# Side-chain swaps in an antibody against an AsnC family regulator

The target is an AsnC family transcriptional regulator from Tropicimonas, or possibly one domain of it: MSQCVFVQIRCAPGTTYEVADAIALREIHSELYSTSGEFDLMLKLYIPEGEDVGHFINENVASVENIQRTLTTMTFRAF

The starting binder is an antibody Fv: VH: EVQLQESGAELMKPGASVKISCKATGYTFTDYFMEWIKQRPGHSLEWIGEILPLTGDIYYNEKVKGKVTFTADASSNTAYMQLSSLTSEDSAVYYCARWDRMSVYWGQGTTLTVSS VL: DIELTQSPATLSVTPGDSVSLSCRASQSVRKFLHWYQQKSHESPRLLIKYADILDSGIPSRFSGSGSGTDFTLSINSVETEDFGVYFCQQLYGDTYTFGGGTKLDIK

The site spans target residues R10 to P13, G37 to D40 and A62 to L71, mostly loop and strand. Binder residues carry the prefix H: (heavy chain) or L: (light chain), and target residues have none. Numbering runs sequentially along each chain, without an antibody scheme. All structures and changes in binding described here come from computation, not experiment.

## Round 1: H:Y32G and H:D57T

Swapping in H:Y32G and H:D57T is predicted to be helpful, and the pair becomes the current lead. Position H:32, in CDR-H1, only grazes E38 before and after, and neither residue at H:57 has a lasting target contact.

The changes lie elsewhere. H:R98 gains a salt bridge with E38 and L:Y92 settles against Q68, while H:F33 leaves R69 and H:W99 loses its backbone hydrogen bond to R10. Removing the tyrosine ring may make room for the salt bridge, though neither swap can be credited alone.

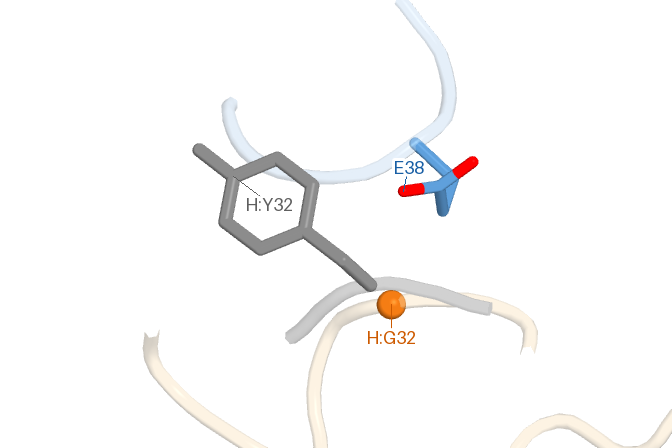
H:Y32G beside target E38, with the old side chain gray, the new one orange and the target blue. The close-ups each come from a single predicted structure, whose polar contacts are dashed; the discussion ignores those that don't recur across predictions.

## Round 2: L:D94I

With L:D94I, computed binding goes down. In the current lead, this CDR-L3 aspartate forms a salt bridge with R69; the variant yields no reliable pose. Isoleucine can neither pair with arginine's charge nor accept its hydrogen bonds, which probably explains the loss.

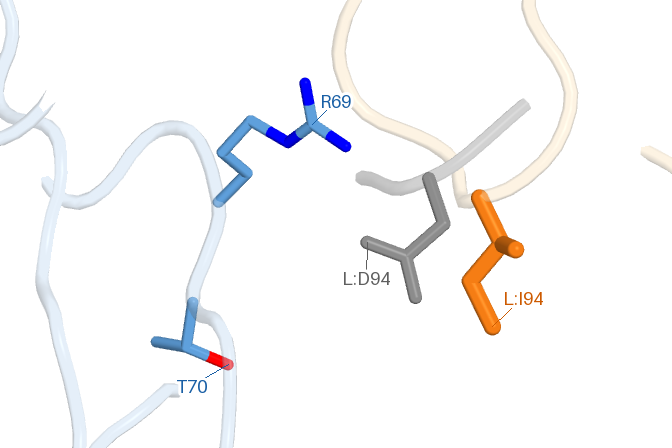
L:D94I overlaid on the earlier design's pose, with target R69 and T70.

## Round 3: H:W99L

The CDR-H3 swap H:W99L ranks better and is carried forward. Tryptophan and leucine both merely brush R10, but the backbone of L:G93 gains a hydrogen bond to R69. The smaller side chain may let the neighboring loops seat more closely, an indirect effect that the contacts only suggest.

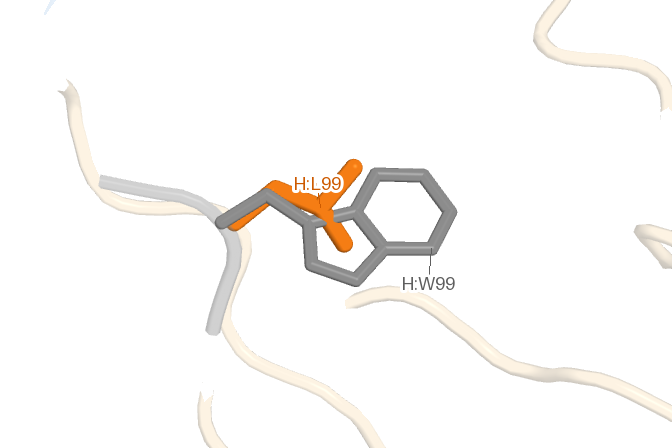
H:W99L, with no target residue near enough to draw.

## Round 4: H:L99F and H:D100N

Together, H:L99F and H:D100N are predicted to destabilize the complex, so the lead stands. Phenylalanine skims R10 and E38, and asparagine loses the aspartate's faint contact with R10. H:R101 now rests against R10 but gives up its hydrogen bond to the E38 backbone, and the L:G93 bond to R69 disappears. Either the restored aromatic bulk or the missing charge could disturb CDR-H3.

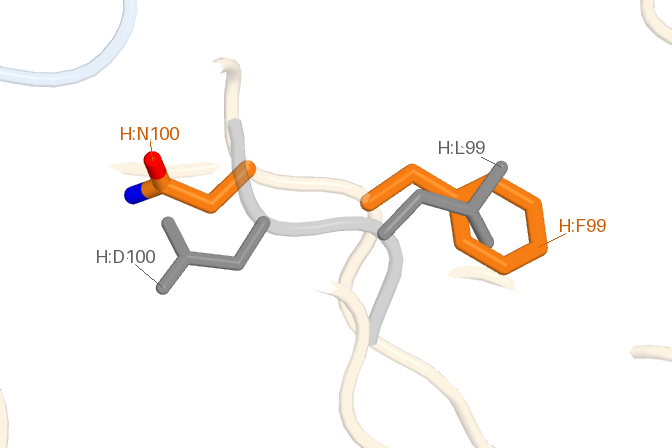
H:L99F and H:D100N, with no target residue within drawing range.

## Round 5: L:L91T

L:L91T ranks far worse and is dropped. Threonine keeps the backbone hydrogen bond to Q68 and adds a side-chain bond to it. Meanwhile, H:R101 shifts against R10 and loses its bond to the E38 backbone. Leucine's nonpolar bulk may support the surrounding loops, in which case an extra hydrogen bond is poor compensation.

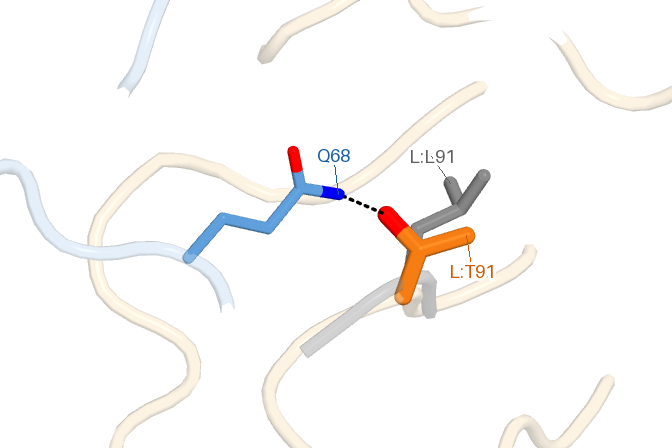
L:L91T beside target Q68.

## Round 6: H:T57D and L:Y92L

Combining H:T57D with L:Y92L is predicted to be harmful, and neither is kept. In the current lead, H:T57 lies against L71, a nonpolar neighbor that the charged aspartate scarcely reaches. Leucine at L:92 still meets Q68, as tyrosine did.

L:R30 trades its hold on the S63 backbone for E65, and R69 loses both the L:G93 hydrogen bond and the L:D94 salt bridge. This looser grip on R69 is a plausible cause, whichever swap produces it.

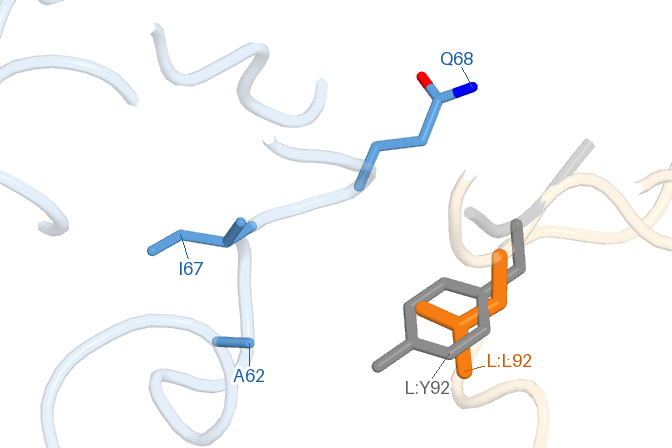
L:Y92L with target A62, I67 and Q68.

## Round 7: H:R98S and L:D94V

Computed binding falls sharply with H:R98S and L:D94V, leaving the lead unchanged. The old side chains form salt bridges with E38 and R69, respectively, and their small, neutral replacements leave the complex without a dependable pose. Both losses may matter, although round 2 shows that a nonpolar residue at L:94 can be damaging on its own.

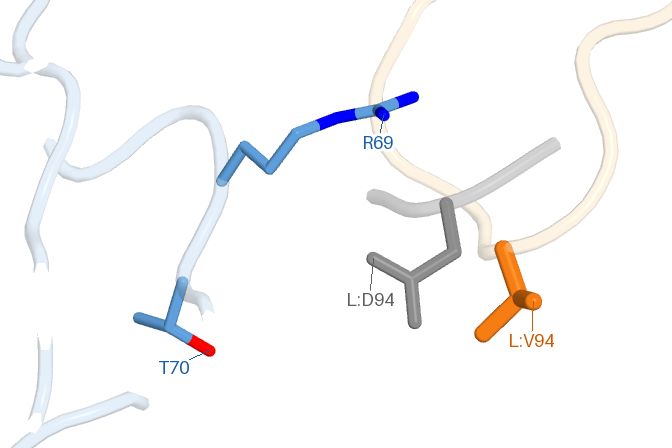
L:D94V superimposed on the earlier design's pose, near target R69 and T70.

## Round 8: H:Y59F and L:D94N

H:Y59F with L:D94N is predicted to stabilize the complex, making this variant the current lead. Asparagine replaces the salt bridge with hydrogen bonds to R69 and the T70 backbone. Unlike aspartate, its amide can donate as well as accept, which may suit a strand presenting both an arginine and exposed backbone.

Phenylalanine at H:59 stays at the fringe of R69 and L71, losing tyrosine's slight contact with T70, and H:R101 comes to lie against R10. The contacts point toward asparagine, but its contribution is not isolated.

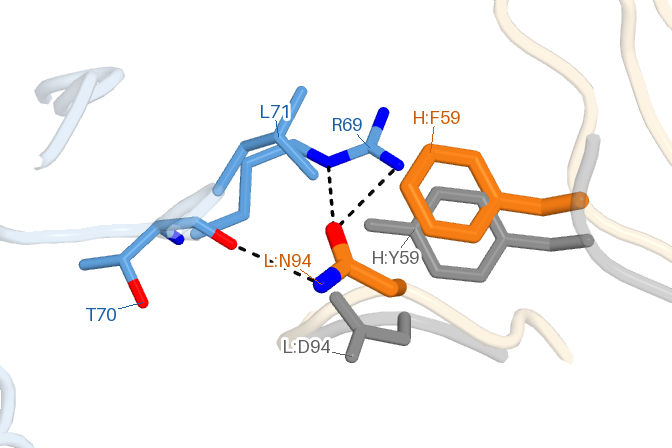
L:D94N and H:Y59F with target R69, T70 and L71.

## Round 9: H:R98H and L:Y92Q

The variant carrying H:R98H and L:Y92Q ranks much worse and is set aside. Histidine, shorter than arginine and mostly neutral, only grazes E38, so the salt bridge is gone. Glutamine exchanges tyrosine's packing on Q68 for a hydrogen bond to its backbone. H:T57 gains contact with L71, but H:R101 no longer rests on R10, and L:G93 releases R69. The new contacts apparently cannot replace the charge pair and the ring.

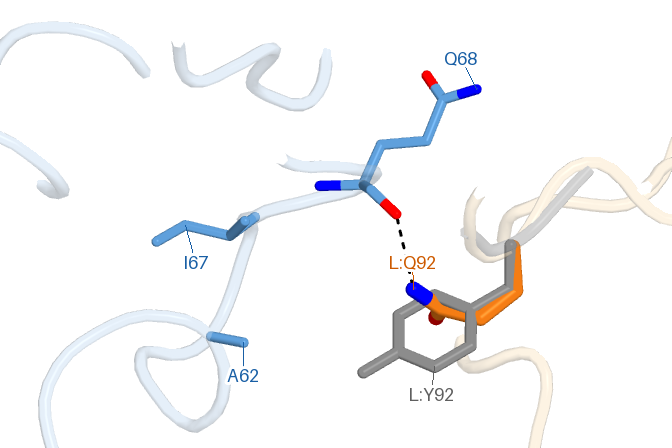
L:Y92Q near target A62, I67 and Q68.

## Round 10: H:F33Y and L:N94D

H:F33Y and L:N94D are predicted to be very harmful, and the lead holds. Phenylalanine at H:33 covers E38 and F39, whereas tyrosine keeps only E38, perhaps because its hydroxyl fits poorly there. The restored aspartate barely reaches R69 and T70, losing asparagine's hydrogen bonds without recovering the earlier salt bridge. H:R101 also loses its packing on R10. Since aspartate served in earlier leads, its effect probably depends on its surroundings.

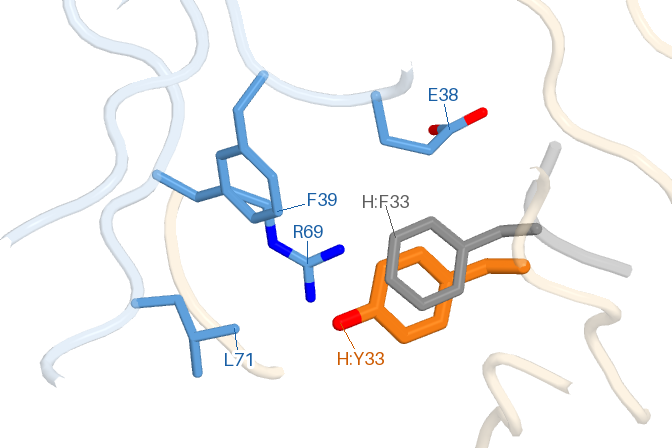
H:F33Y with target E38, F39, R69 and L71.

## Round 11: L:F32V and L:Y92A

Introducing L:F32V and L:Y92A sends computed binding steeply down, so both are discarded. In the lead, L:F32 of CDR-L1 nestles against A12, I67 and Q68, while L:Y92 also covers Q68. The variant has no trustworthy pose. Valine and alanine are probably too small to fill the space these rings occupy.

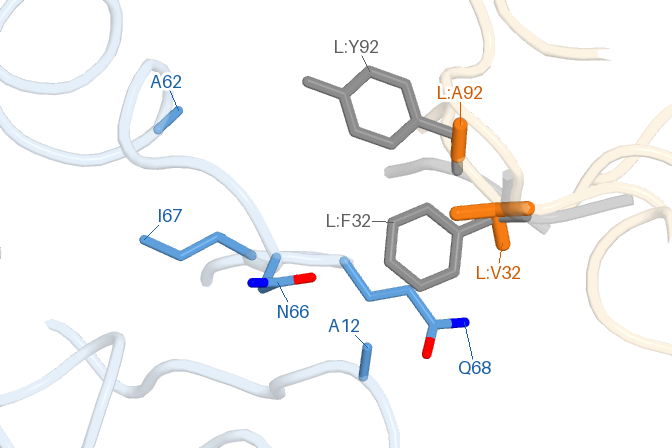
L:F32V and L:Y92A laid over the earlier design's pose, with target A12, A62, N66, I67 and Q68.

## Round 12: H:E50W and H:R101Y

H:E50W plus H:R101Y is predicted to destabilize the complex severely and is not adopted. H:E50, in CDR-H2, normally pairs with R69. H:R101 forms a salt bridge with D40, donates hydrogen bonds to the G37 and E38 backbone, and lies against R10 despite their like charges. Neutral aromatic rings cannot reproduce this network, and no convincing pose emerges.

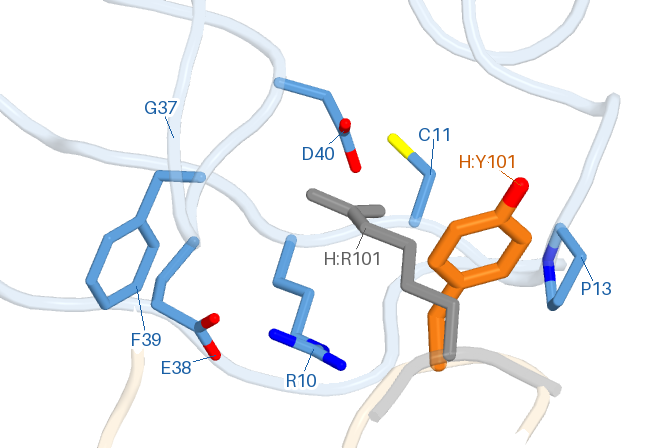
H:R101Y placed on the earlier design's pose, with target R10, C11, P13 and G37 to D40.

## Round 13: H:E50Y and H:F59W

With H:E50Y and H:F59W, the design ranks far below the current lead, which stays. Tyrosine removes the charge that pairs with R69, and tryptophan enlarges a side chain that only skirted R69 and L71. The pose is again uncertain. The lost salt bridge, shared with round 12, is a likely cause, though crowding may contribute.

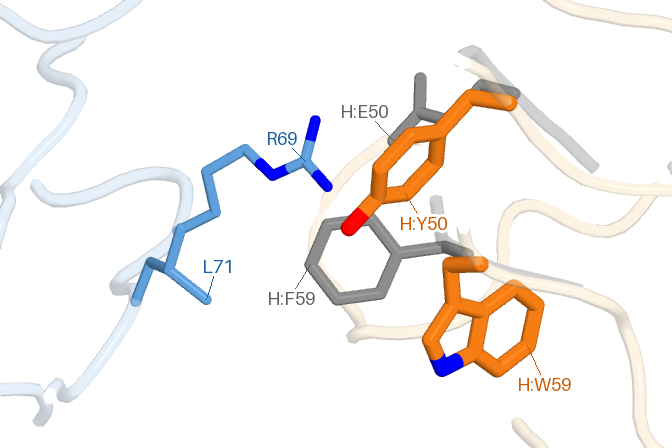
H:E50Y and H:F59W overlaid on the earlier design's pose, beside target R69 and L71.

## Round 14: H:D31S

H:D31S is predicted to be harmless, ranking about level with the lead without replacing it. Aspartate and serine both make only glancing contact with E38, so this CDR-H1 position seems too peripheral for its charge to matter much.

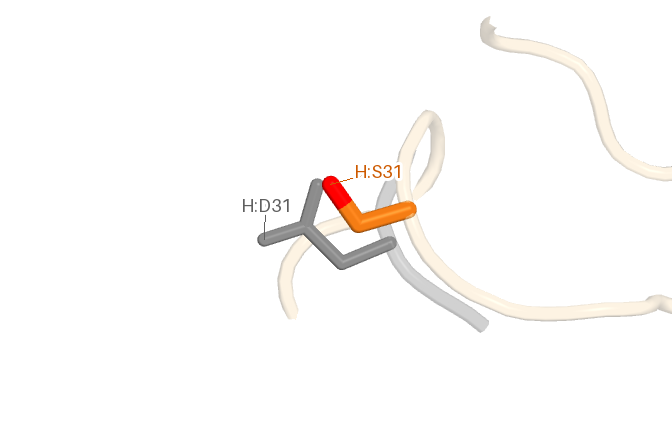
H:D31S, with no target residue close enough to appear.

## Round 15: L:Y50P and L:L91V

Computed binding drops substantially with L:Y50P and L:L91V, and neither is retained. The CDR-L2 tyrosine lies against P13, a favorable pairing of rings that the proline replacement does not maintain. H:M102 also leaves P13, and H:R101 loses its packing on R10. Valine preserves the backbone bond to Q68 but, like threonine in round 5, is shorter than leucine and branches closer to the backbone. Either swap could account for the decline.

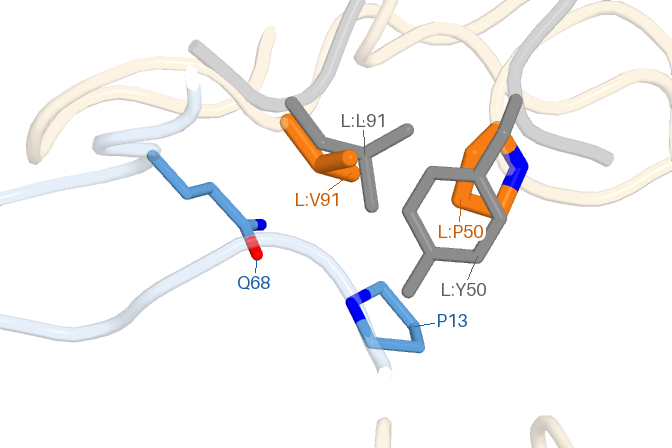
L:L91V and L:Y50P with target P13 and Q68.

## Round 16: H:G32S

H:G32S ranks worse, and glycine stays. Serine forms a hydrogen bond to E38, which glycine hardly touches, but the H:R98 salt bridge to E38 is lost. So are the packing of H:R101 on R10 and the L:G93 bond to R69. The bridge was also absent with tyrosine here, suggesting that even a small side chain obstructs it or competes for E38.

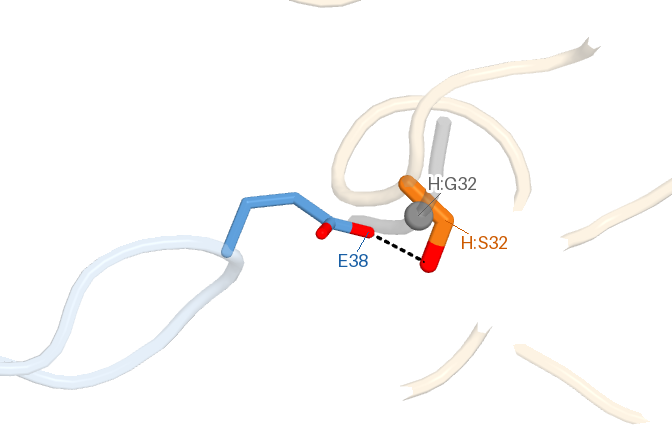
H:G32S beside target E38.

## The final design

The best design is the round 8 variant, carrying H:Y32G, H:D57T, H:Y59F, H:W99L and L:D94N. It ranks far better than the start, and its interface is predicted with confidence.

Its sequence is: VH: EVQLQESGAELMKPGASVKISCKATGYTFTDGFMEWIKQRPGHSLEWIGEILPLTGTIFYNEKVKGKVTFTADASSNTAYMQLSSLTSEDSAVYYCARLDRMSVYWGQGTTLTVSS VL: DIELTQSPATLSVTPGDSVSLSCRASQSVRKFLHWYQQKSHESPRLLIKYADILDSGIPSRFSGSGSGTDFTLSINSVETEDFGVYFCQQLYGNTYTFGGGTKLDIK

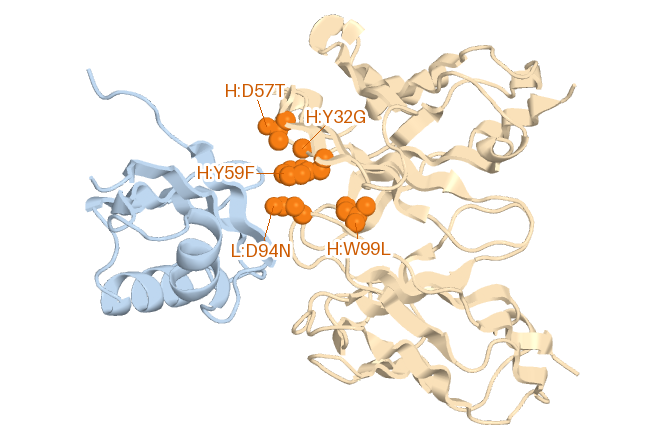
The whole final complex, with the target pale blue, the binder pale orange and side chains that differ from the start as orange spheres.

## What the target wants from a binder

The predictions favor arginines at H:98 and H:101 for the acidic E38 and D40, and polar partners for R69: glutamate at H:50, tyrosine at L:96 and a hydrogen-bonding side chain at L:94, where asparagine also reaches T70. L:R30 holds the backbone of A62 to V64 and I67, while the backbones of L:L91 and L:G93 secure Q68.

Around this polar core, the modelled interface favors rings: H:F33 over E38 and F39, L:F32 and L:Y92 around Q68, and L:Y50 with H:M102 against P13. Much of this evidence comes from paired swaps, so individual contributions remain uncertain. Glycine is preferred at H:32 and leucine at H:99 and L:91, while H:31 tolerates serine.

The changes to avoid are nonpolar residues at L:94, neutral replacements at H:50, H:98 or H:101, smaller side chains in place of the rings, and new hydrogen bonds gained at the expense of an existing salt bridge or close packing.